Researcher: A tryptophan on a surface loop marks this site on a bacterial glutaredoxin.

The target sequence is: MDEATRARIEDLVKNNTVMLFMKGTPSFPMCGFSGRAVQVLKACGVDPKAIGSVNVLEDDAVRQGIKDYSQWPTIPQLYVKGEFIGGSDIMMEMYEAGELQKLLA

The starting minibinder is: SVRRLFERAARFGEEAIRALARERPELGYVLAELEEVAEFIREALRAGEASAARIRLALRELLLVVLRESGDPELRRRIRRMLRRLR

Folding the sequences together gives this model.
């Protein structure tokens, strides 16, 4: 991953309280996994307009770079307050336990 | 040991993916994503470069996806048992 891509990813995760790397956008998810991630955030009370997002289908450098940066093989990837959380099924599990809501409060 | 638990979980995860593929062959994109997670886990265990926390999280993701998609009661019970061990 080149230096410019790493710096962009760091800037995105540090400057957005909720940052989601996804396929599509929060308004138009393009993968079932990404759609579920958005649904979980909405269930937590996050305003869709407040979700920082990158559509990795339009940014191959970030698509490849985020996997190396997070040491996580798939999309979507959620960051909250600069911390890596996981993908959609980890998010769902945390939501069902009430833990994701606490983290986002 | 944690490594032996992870190796057992990884082998079970691959078995679970194959079982899901037989049960739900129409889930091509889900199965492809599961194979990517399985490949990550295999490499992480082989090379030792990923943290135990990240390997545990990837194992949980893999099993949670299969649990969500499978209707096989026996497979689902086995997955839930393994998930408890991976907490």
């Amino acid at each position: 991953m080149d230096e410019a891509t790493r710096a962009r990813i760091e800037d995105l995760v540090k400057n957005n309280t909720v940052m989601l790397f996804m396929k599509g956008t929060p308004s138009f998810p393009m993968c079932g996994f990404s759609g579920r991630a958005v649904q979980v955030l909405k269930a937590c009370g996050v305003d869709p307009k407040a979700i920082g997002s990158v559509n990795v289908l339009e940014d191959d450098a970030v698509r490849q770079g985020i996997k190396d940066y997070s040491q996580w093989p798939t999309i979507p990837q959620l960051y909250v307050k600069g911390e890596f959380i996981g993908g959609s099924d980890i998010m769902m599990e945390m939501y069902e336990a009430g833990e994701l809501q606490k983290l986002l409060a | 040991s944690v490594r032996r638990l992870f190796e057992r979980a990884a082998r079970f995860g691959e078995e679970a993916i194959r079982a899901l593929a037989r049960e739900r062959p129409e889930l091509g994109y889900v199965l492809a994503e599961l194979e990517e997670v399985a490949e990550f886990i295999r490499e992480a265990l082989r090379a030792g470069e990923a943290s135990a926390a990240r390997i545990r999280l990837a194992l949980r993701e893999l099993l949670l996806v299969v649990l969500r998609e499978s209707g096989d009661p026996e497979l689902r019970r086995r997955i839930r048992r393994m998930l408890r061990r991976l907490r």

How do they meet?

Modeller: Every structure and binding change here is a computational prediction, not an observation. The binder's third helix lies across that tryptophan, Trp72, and the target's Asp89 and Ile90. Its second helix runs from target Phe33 to Pro73.

Researcher: The first step puts isoleucine in place of Ala50, a binder loop residue with no lasting target contact. What happens?

Modeller: It is predicted to improve binding, and becomes the parent, the design that later mutations build on. Ile50 rests against target Gln71, probably spanning a gap that alanine cannot.

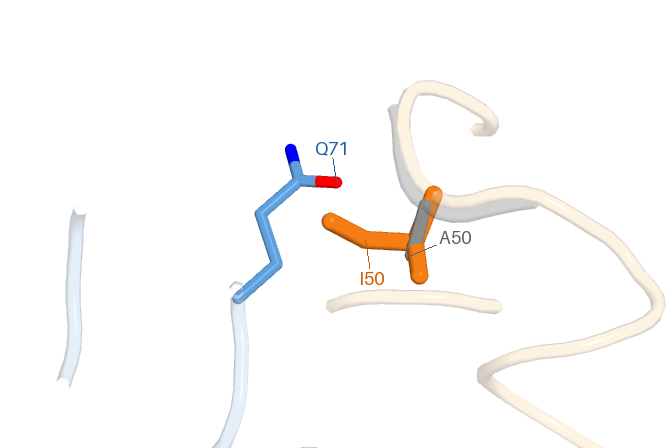
Isoleucine in place of Ala50 near target Gln71, with the old side chain gray, the new one orange and target residues blue. These views use one predicted model apiece and draw its polar contacts as dashes; the description keeps to bonds found in a majority of the models.

Researcher: And isoleucine in place of Val65, which meets target Phe33 and Asp89 from the third helix?

Modeller: Predicted binding is about level, so valine stays. Isoleucine touches the same pair, while binder Glu33 trades its salt bridge to target Lys23 for contact with Thr74.

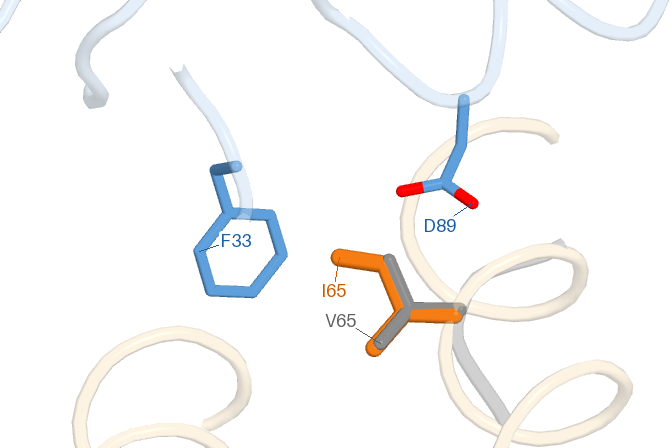
Isoleucine in place of Val65, beside target Phe33 and Asp89.

Researcher: In the same helix, Arg54 hydrogen-bonds to the target's Ser70 backbone and lies against Trp72 and Phe84. What about proline in its place?

Modeller: A large predicted loss, with no reliable bound arrangement. Proline lacks arginine's reach and hydrogen-bond donors, and may also distort the helix.

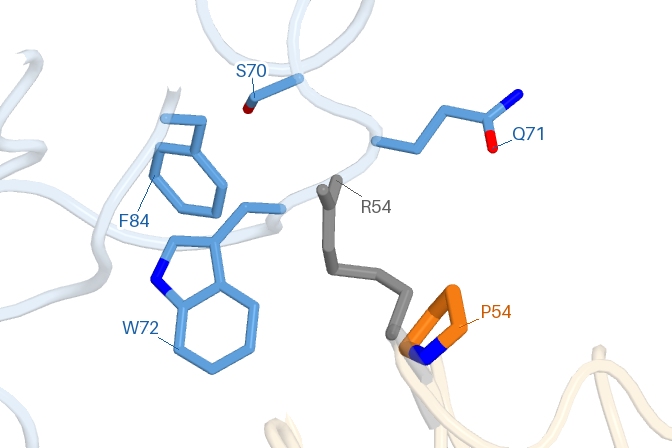
Proline in place of Arg54, with target Ser70, Gln71, Trp72 and Phe84.

Researcher: What of isoleucine in place of Val37, which grazes target Pro73 and Thr74 from the second helix?

Modeller: That outperforms the parent in silico and is kept. Ile37 still only brushes those residues, though binder Glu61 now meets target Gly87. The contacts do not clearly explain the gain.

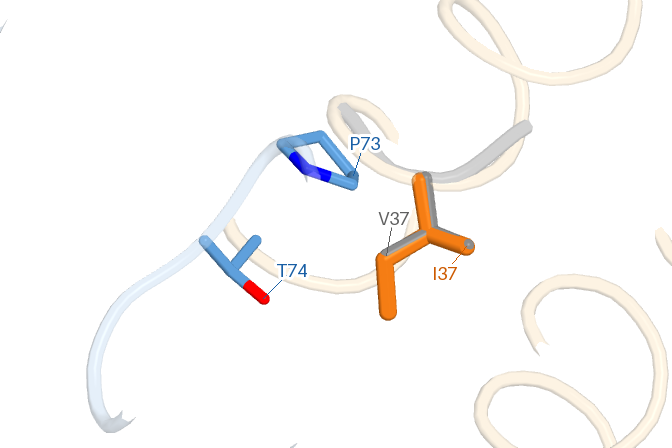
Isoleucine in place of Val37, near target Pro73 and Thr74.

Researcher: Glu61, in the third helix, touches target Trp72, Gly87, Asp89 and Ile90, hydrogen-bonding to the backbone of the latter two despite sharing Asp89's charge. How does tyrosine fare there?

Modeller: It is predicted to impair binding. Tyrosine keeps the packing but loses the hydrogen bonds, which seem to be worth more than relief from charge repulsion.

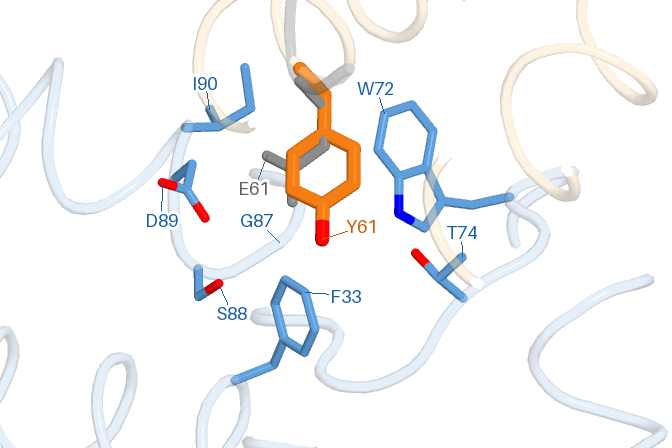
Tyrosine in place of Glu61, among target Trp72, Gly87, Asp89 and Ile90.

Researcher: Take valine in place of both Arg54 and Leu64. The arginine contacts target Ser70, Trp72 and Phe84; the leucine, farther along the helix, contacts Asp89, Ile90 and Glu93.

Modeller: The pair underperforms badly in silico, and no dependable complex emerges. Both side chains shorten, and valine suits helices poorly, but the blame cannot be divided between them.

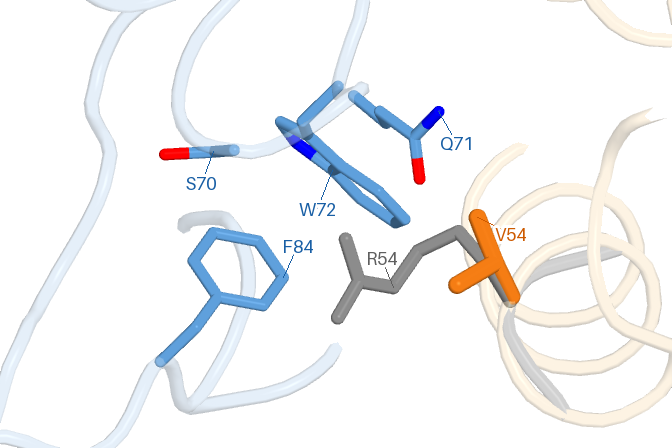
Valine in place of Arg54, overlaid on the parent's pose, with target So70, Trp72 and Phe84.

Researcher: In the second helix, binder Glu33 forms a salt bridge with target Lys23 and touches target Phe33. What if aspartate takes its place?

Modeller: There is a predicted loss. Aspartate touches target Phe33 and Thr74, but the salt bridge goes, probably because the shorter side chain leaves its charge out of reach.

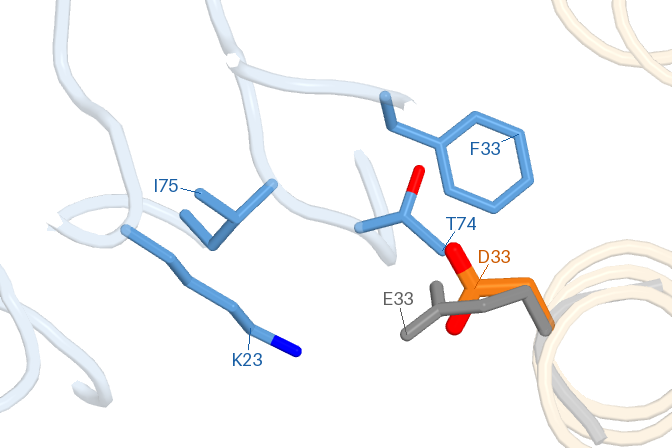
Aspartate in place of Glu33, near target Lys23, Phe33 and Thr74.

Researcher: Then histidine in place of that Glu33, together with isoleucine in place of Val65, the neighbor of target Phe33 and Asp89?

Modeller: A predicted gain, and both mutations enter the parent. His33 gives up the salt bridge and lies against target Phe33 and Thr74, while Ile65 keeps valine's partners. Binder Ile37 settles onto target Pro73 and Thr74, and binder Glu61 adds a hydrogen bond to the target's Ser88 backbone. Ile65 alone is neutral in an earlier parent, which points to histidine, though the two may cooperate.

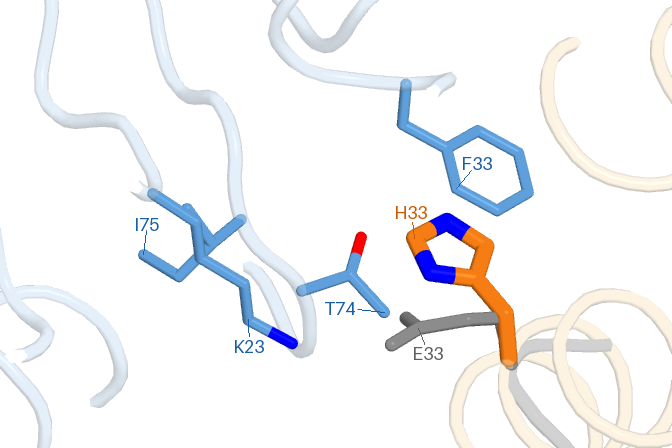
Histidine in place of Glu33, near target Lys23, Phe33 and Thr74.

Researcher: With His33 against target Phe33 and Thr74, how does glutamine do in its place?

Modeller: About equally well in silico, so histidine remains. Glutamine keeps both contacts and hydrogen-bonds to the target's Ile75 backbone, while binder Ile37 loses target Pro73. A ring appears unnecessary here.

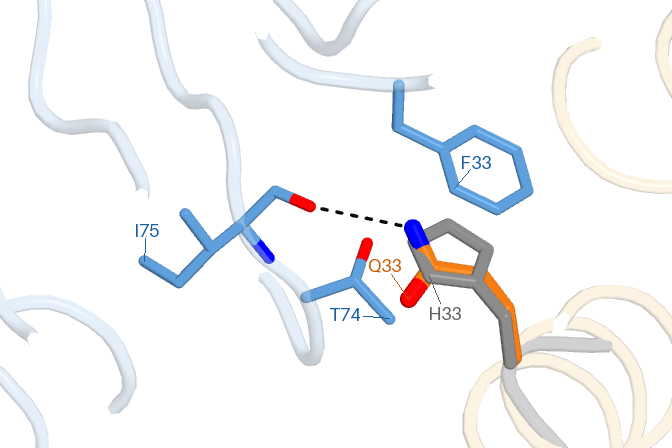
Glutamine in place of His33, with target Phe33, Thr74 and Ile75.

Researcher: And methionine in place of Ile37, which now sits on target Pro73 and Thr74?

Modeller: Predicted binding hardly moves, and the parent stands. Methionine contacts target Trp72 instead, perhaps exchanging one patch for another of similar value.

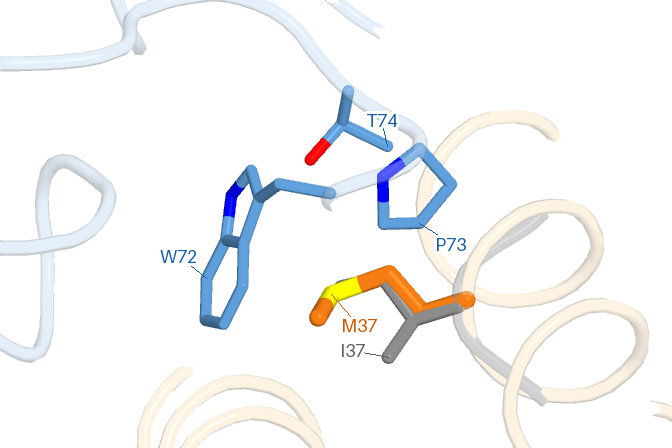
Methionine in place of Ile37, with target Trp72, Pro73 and Thr74.

Researcher: Glu49, in the binder's loop, only skims target Gln71. What does tyrosine in its place do?

Modeller: It makes no appreciable predicted difference and is not kept. Tyrosine also just skims Gln71, suggesting that this position is peripheral.

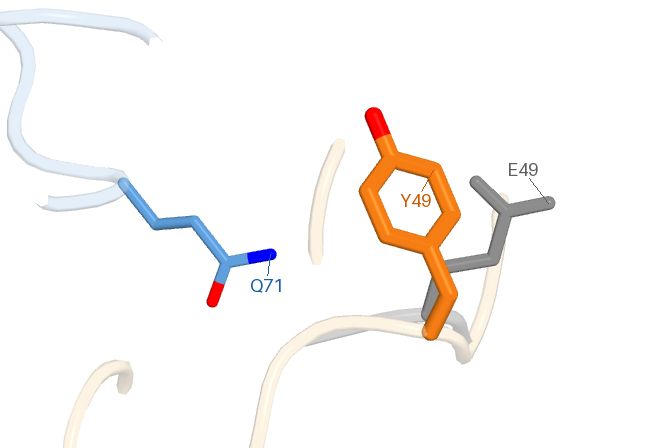
Tyrosine in place of Glu49, near target Gln71.

Researcher: What about tryptophan in place of Phe40, which covers target Gln71 and Pro73 from the second helix?

Modeller: The two are comparable in silico, so phenylalanine stays. The larger ring covers the same residues. Binder Glu36 gains a salt bridge to target Lys67 and contact with Thr74, without evident benefit.

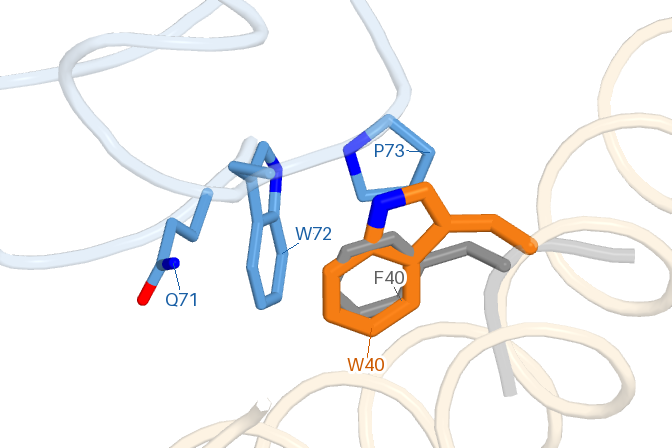
Tryptophan in place of Phe40, beside target Gln71, Trp72 and Pro73.

Researcher: And tryptophan in place of His33, at target Phe33 and Thr74?

Modeller: This underperforms in silico. Tryptophan adds contacts with target Cys31 and Ile75, but binder Ile37 comes off target Pro73. Glutamine loses that contact without penalty, so the bulk of the ring is the likelier problem.

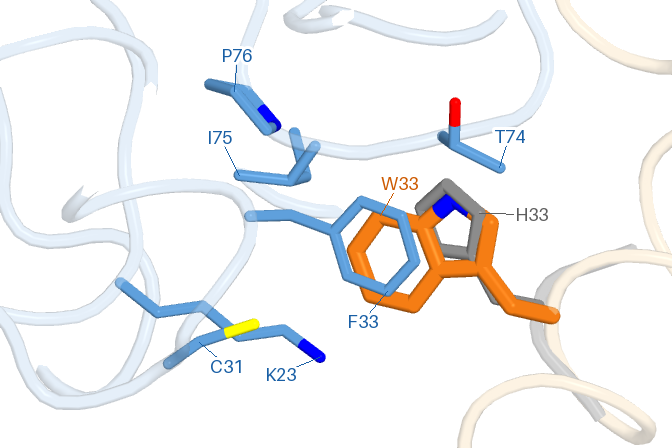
Tryptophan in place of His33, among target Cys31, Phe33, Thr74 and Ile75.

Researcher: How about leucine in place of Ile50, the loop residue on target Gln71?

Modeller: Predicted binding is essentially unchanged, and isoleucine is retained. Leucine also reaches Gln71, so size seems to matter more than branching.

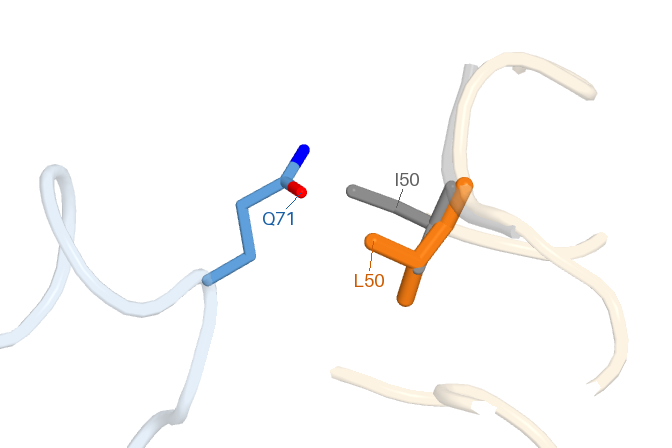
Leucine in place of Ile50, beside target Gln71.

Researcher: This step has tyrosine in place of Val30, in the second helix, and asparagine in place of Ile65. Both old residues touch target Phe33, and Ile65 also touches Asp89.

Modeller: Together they are predicted to impair binding severely. Tyr30 stays on target Phe33, but Asn65 leaves it and hydrogen-bonds to Asp89. Binder Leu64 also loses target Ile90. Reduced hydrophobic cover could be responsible, as could crowding by tyrosine; neither mutation is isolated.

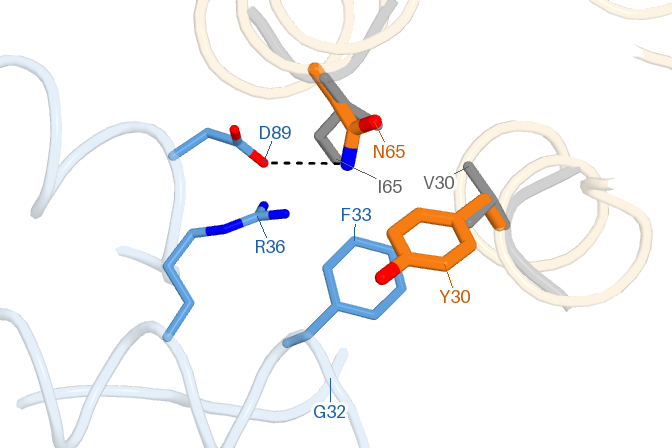
Asparagine in place of Ile65 and tyrosine in place of Val30, with target Phe33 and Asp89.

Researcher: Consider isoleucine in place of Arg54, at target Ser70, Trp72 and Phe84, plus glutamate in place of Arg68. That third-helix arginine forms a salt bridge with target Asp89 while lying against the like-charged target Arg36.

Modeller: The predicted loss is large. Ile54 retains only target Phe84, which binder Leu57 no longer touches. Glu68 pairs with target Arg36 but sits near Asp89, exchanging one repulsion for another. Either mutation could contribute.

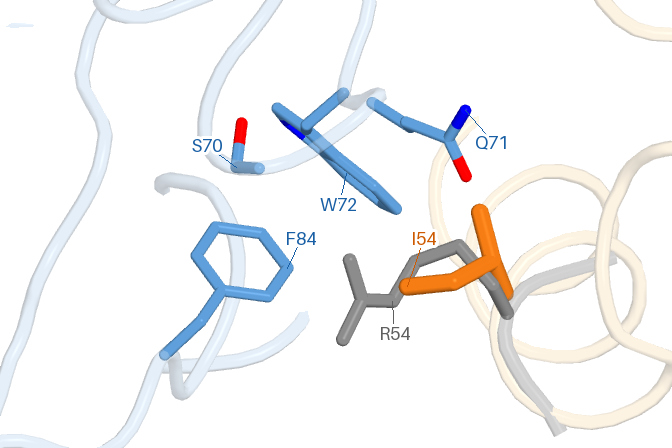
Isoleucine in place of Arg54, with target Ser70, Trp72 and Phe84.

Researcher: What about just valine in place of Arg68, between target Arg36 and Asp89?

Modeller: It underperforms in silico. Valine scarcely reaches either residue, suggesting that arginine's salt bridge and packing outweigh its repulsion from target Arg36.

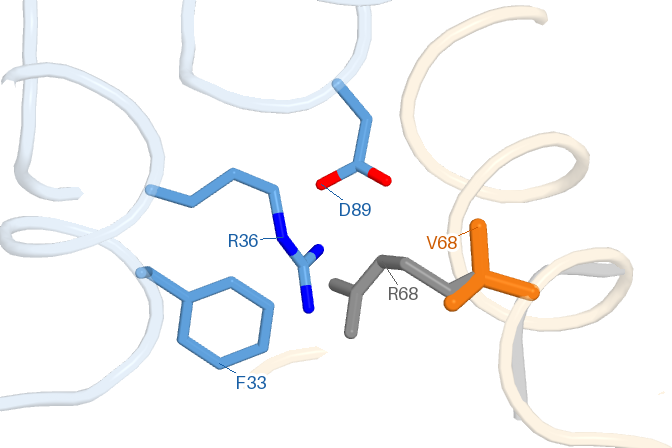
Valine in place of Arg68, near target Phe33, Arg36 and Asp89.

Researcher: And threonine in place of Phe40, on target Gln71 and Pro73, with serine in place of Glu61, which hydrogen-bonds to the target backbone from Ser88 to Ile90?

Modeller: That brings a steep predicted loss. Thr40 keeps only target Pro73, and Ser61 touches Trp72 and Ile90 without the hydrogen bonds. Binder Arg68 also loses its salt bridge. Both replacements are probably too short, though their shares are unknown.

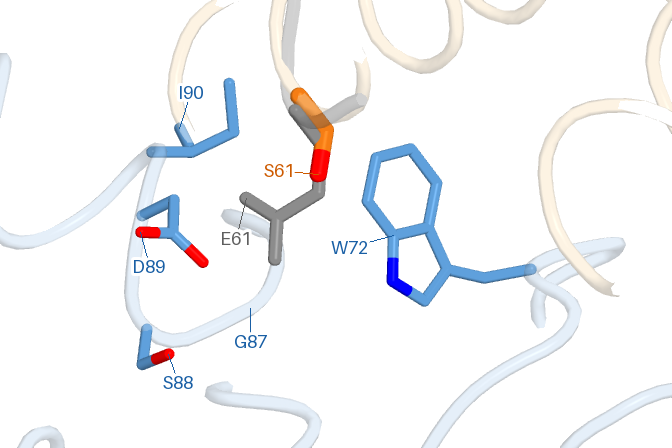
Serine in place of Glu61, with target Trp72, Ser88, Asp89 and Ile90.

Researcher: What does glutamate do in place of Arg54, given the arginine's bond to target Ser70 and its contacts with Trp72 and Phe84?

Modeller: It is predicted to impair binding. Glu54 holds only target Trp72, and binder Tyr29 loses its contacts with target Lys23 and Cys31. Glutamate is shorter and cannot donate a hydrogen bond to a backbone carbonyl, which plausibly accounts for the loss.

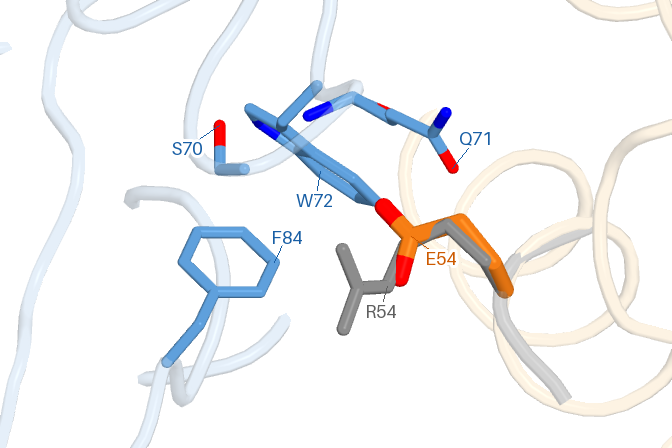
Glutamate in place of Arg54, with target Ser70, Trp72 and Phe84.

Researcher: Which variant ranks highest overall?

Modeller: The one carrying His33, Ile37, Ile50 and Ile65. It far outperforms the start in silico, and its interface is confidently predicted.

Its sequence is: SVRRLFERAARFGEEAIRALARERPELGYVLAHLEEIAEFIREALRAGEISAARIRLALRELLLIVLRESGDPELRRRIRRMLRRLR

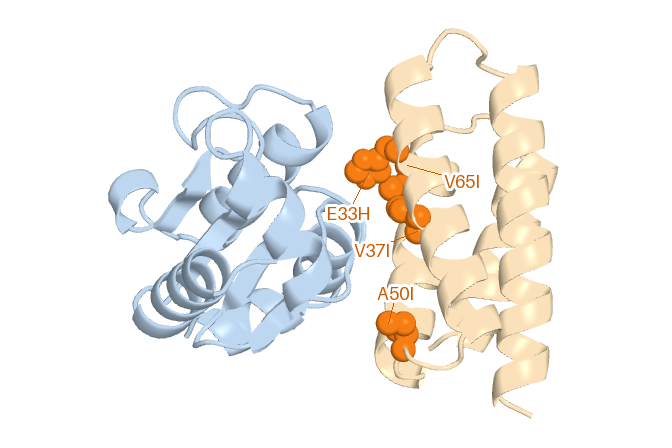
The final complex, with the target pale blue, the binder pale orange and side chains that differ from the start as orange spheres.

Researcher: So what does this target want from a binder?

Modeller: The predictions favor long, charged side chains at three points on the third helix: Arg54 for the target's Ser70 backbone and nearby aromatic rings, Glu61 for its backbone from Ser88 to Ile90, and Arg68 for its Asp89. Between them, hydrophobic binder residues at 57, 58, 64 and 65 cover target Trp72, Ile90 and Phe33.

Along the target loop from Gln71 to Thr74, they favor isoleucine or leucine at binder position 50, an aromatic ring at 40, isoleucine or methionine at 37, and a medium-sized neutral polar residue, histidine or glutamine, at 33. They disfavor aspartate or tryptophan at 33, replacing Arg54, and giving up the polar bonds of Glu61 or Arg68 merely because a like charge lies nearby.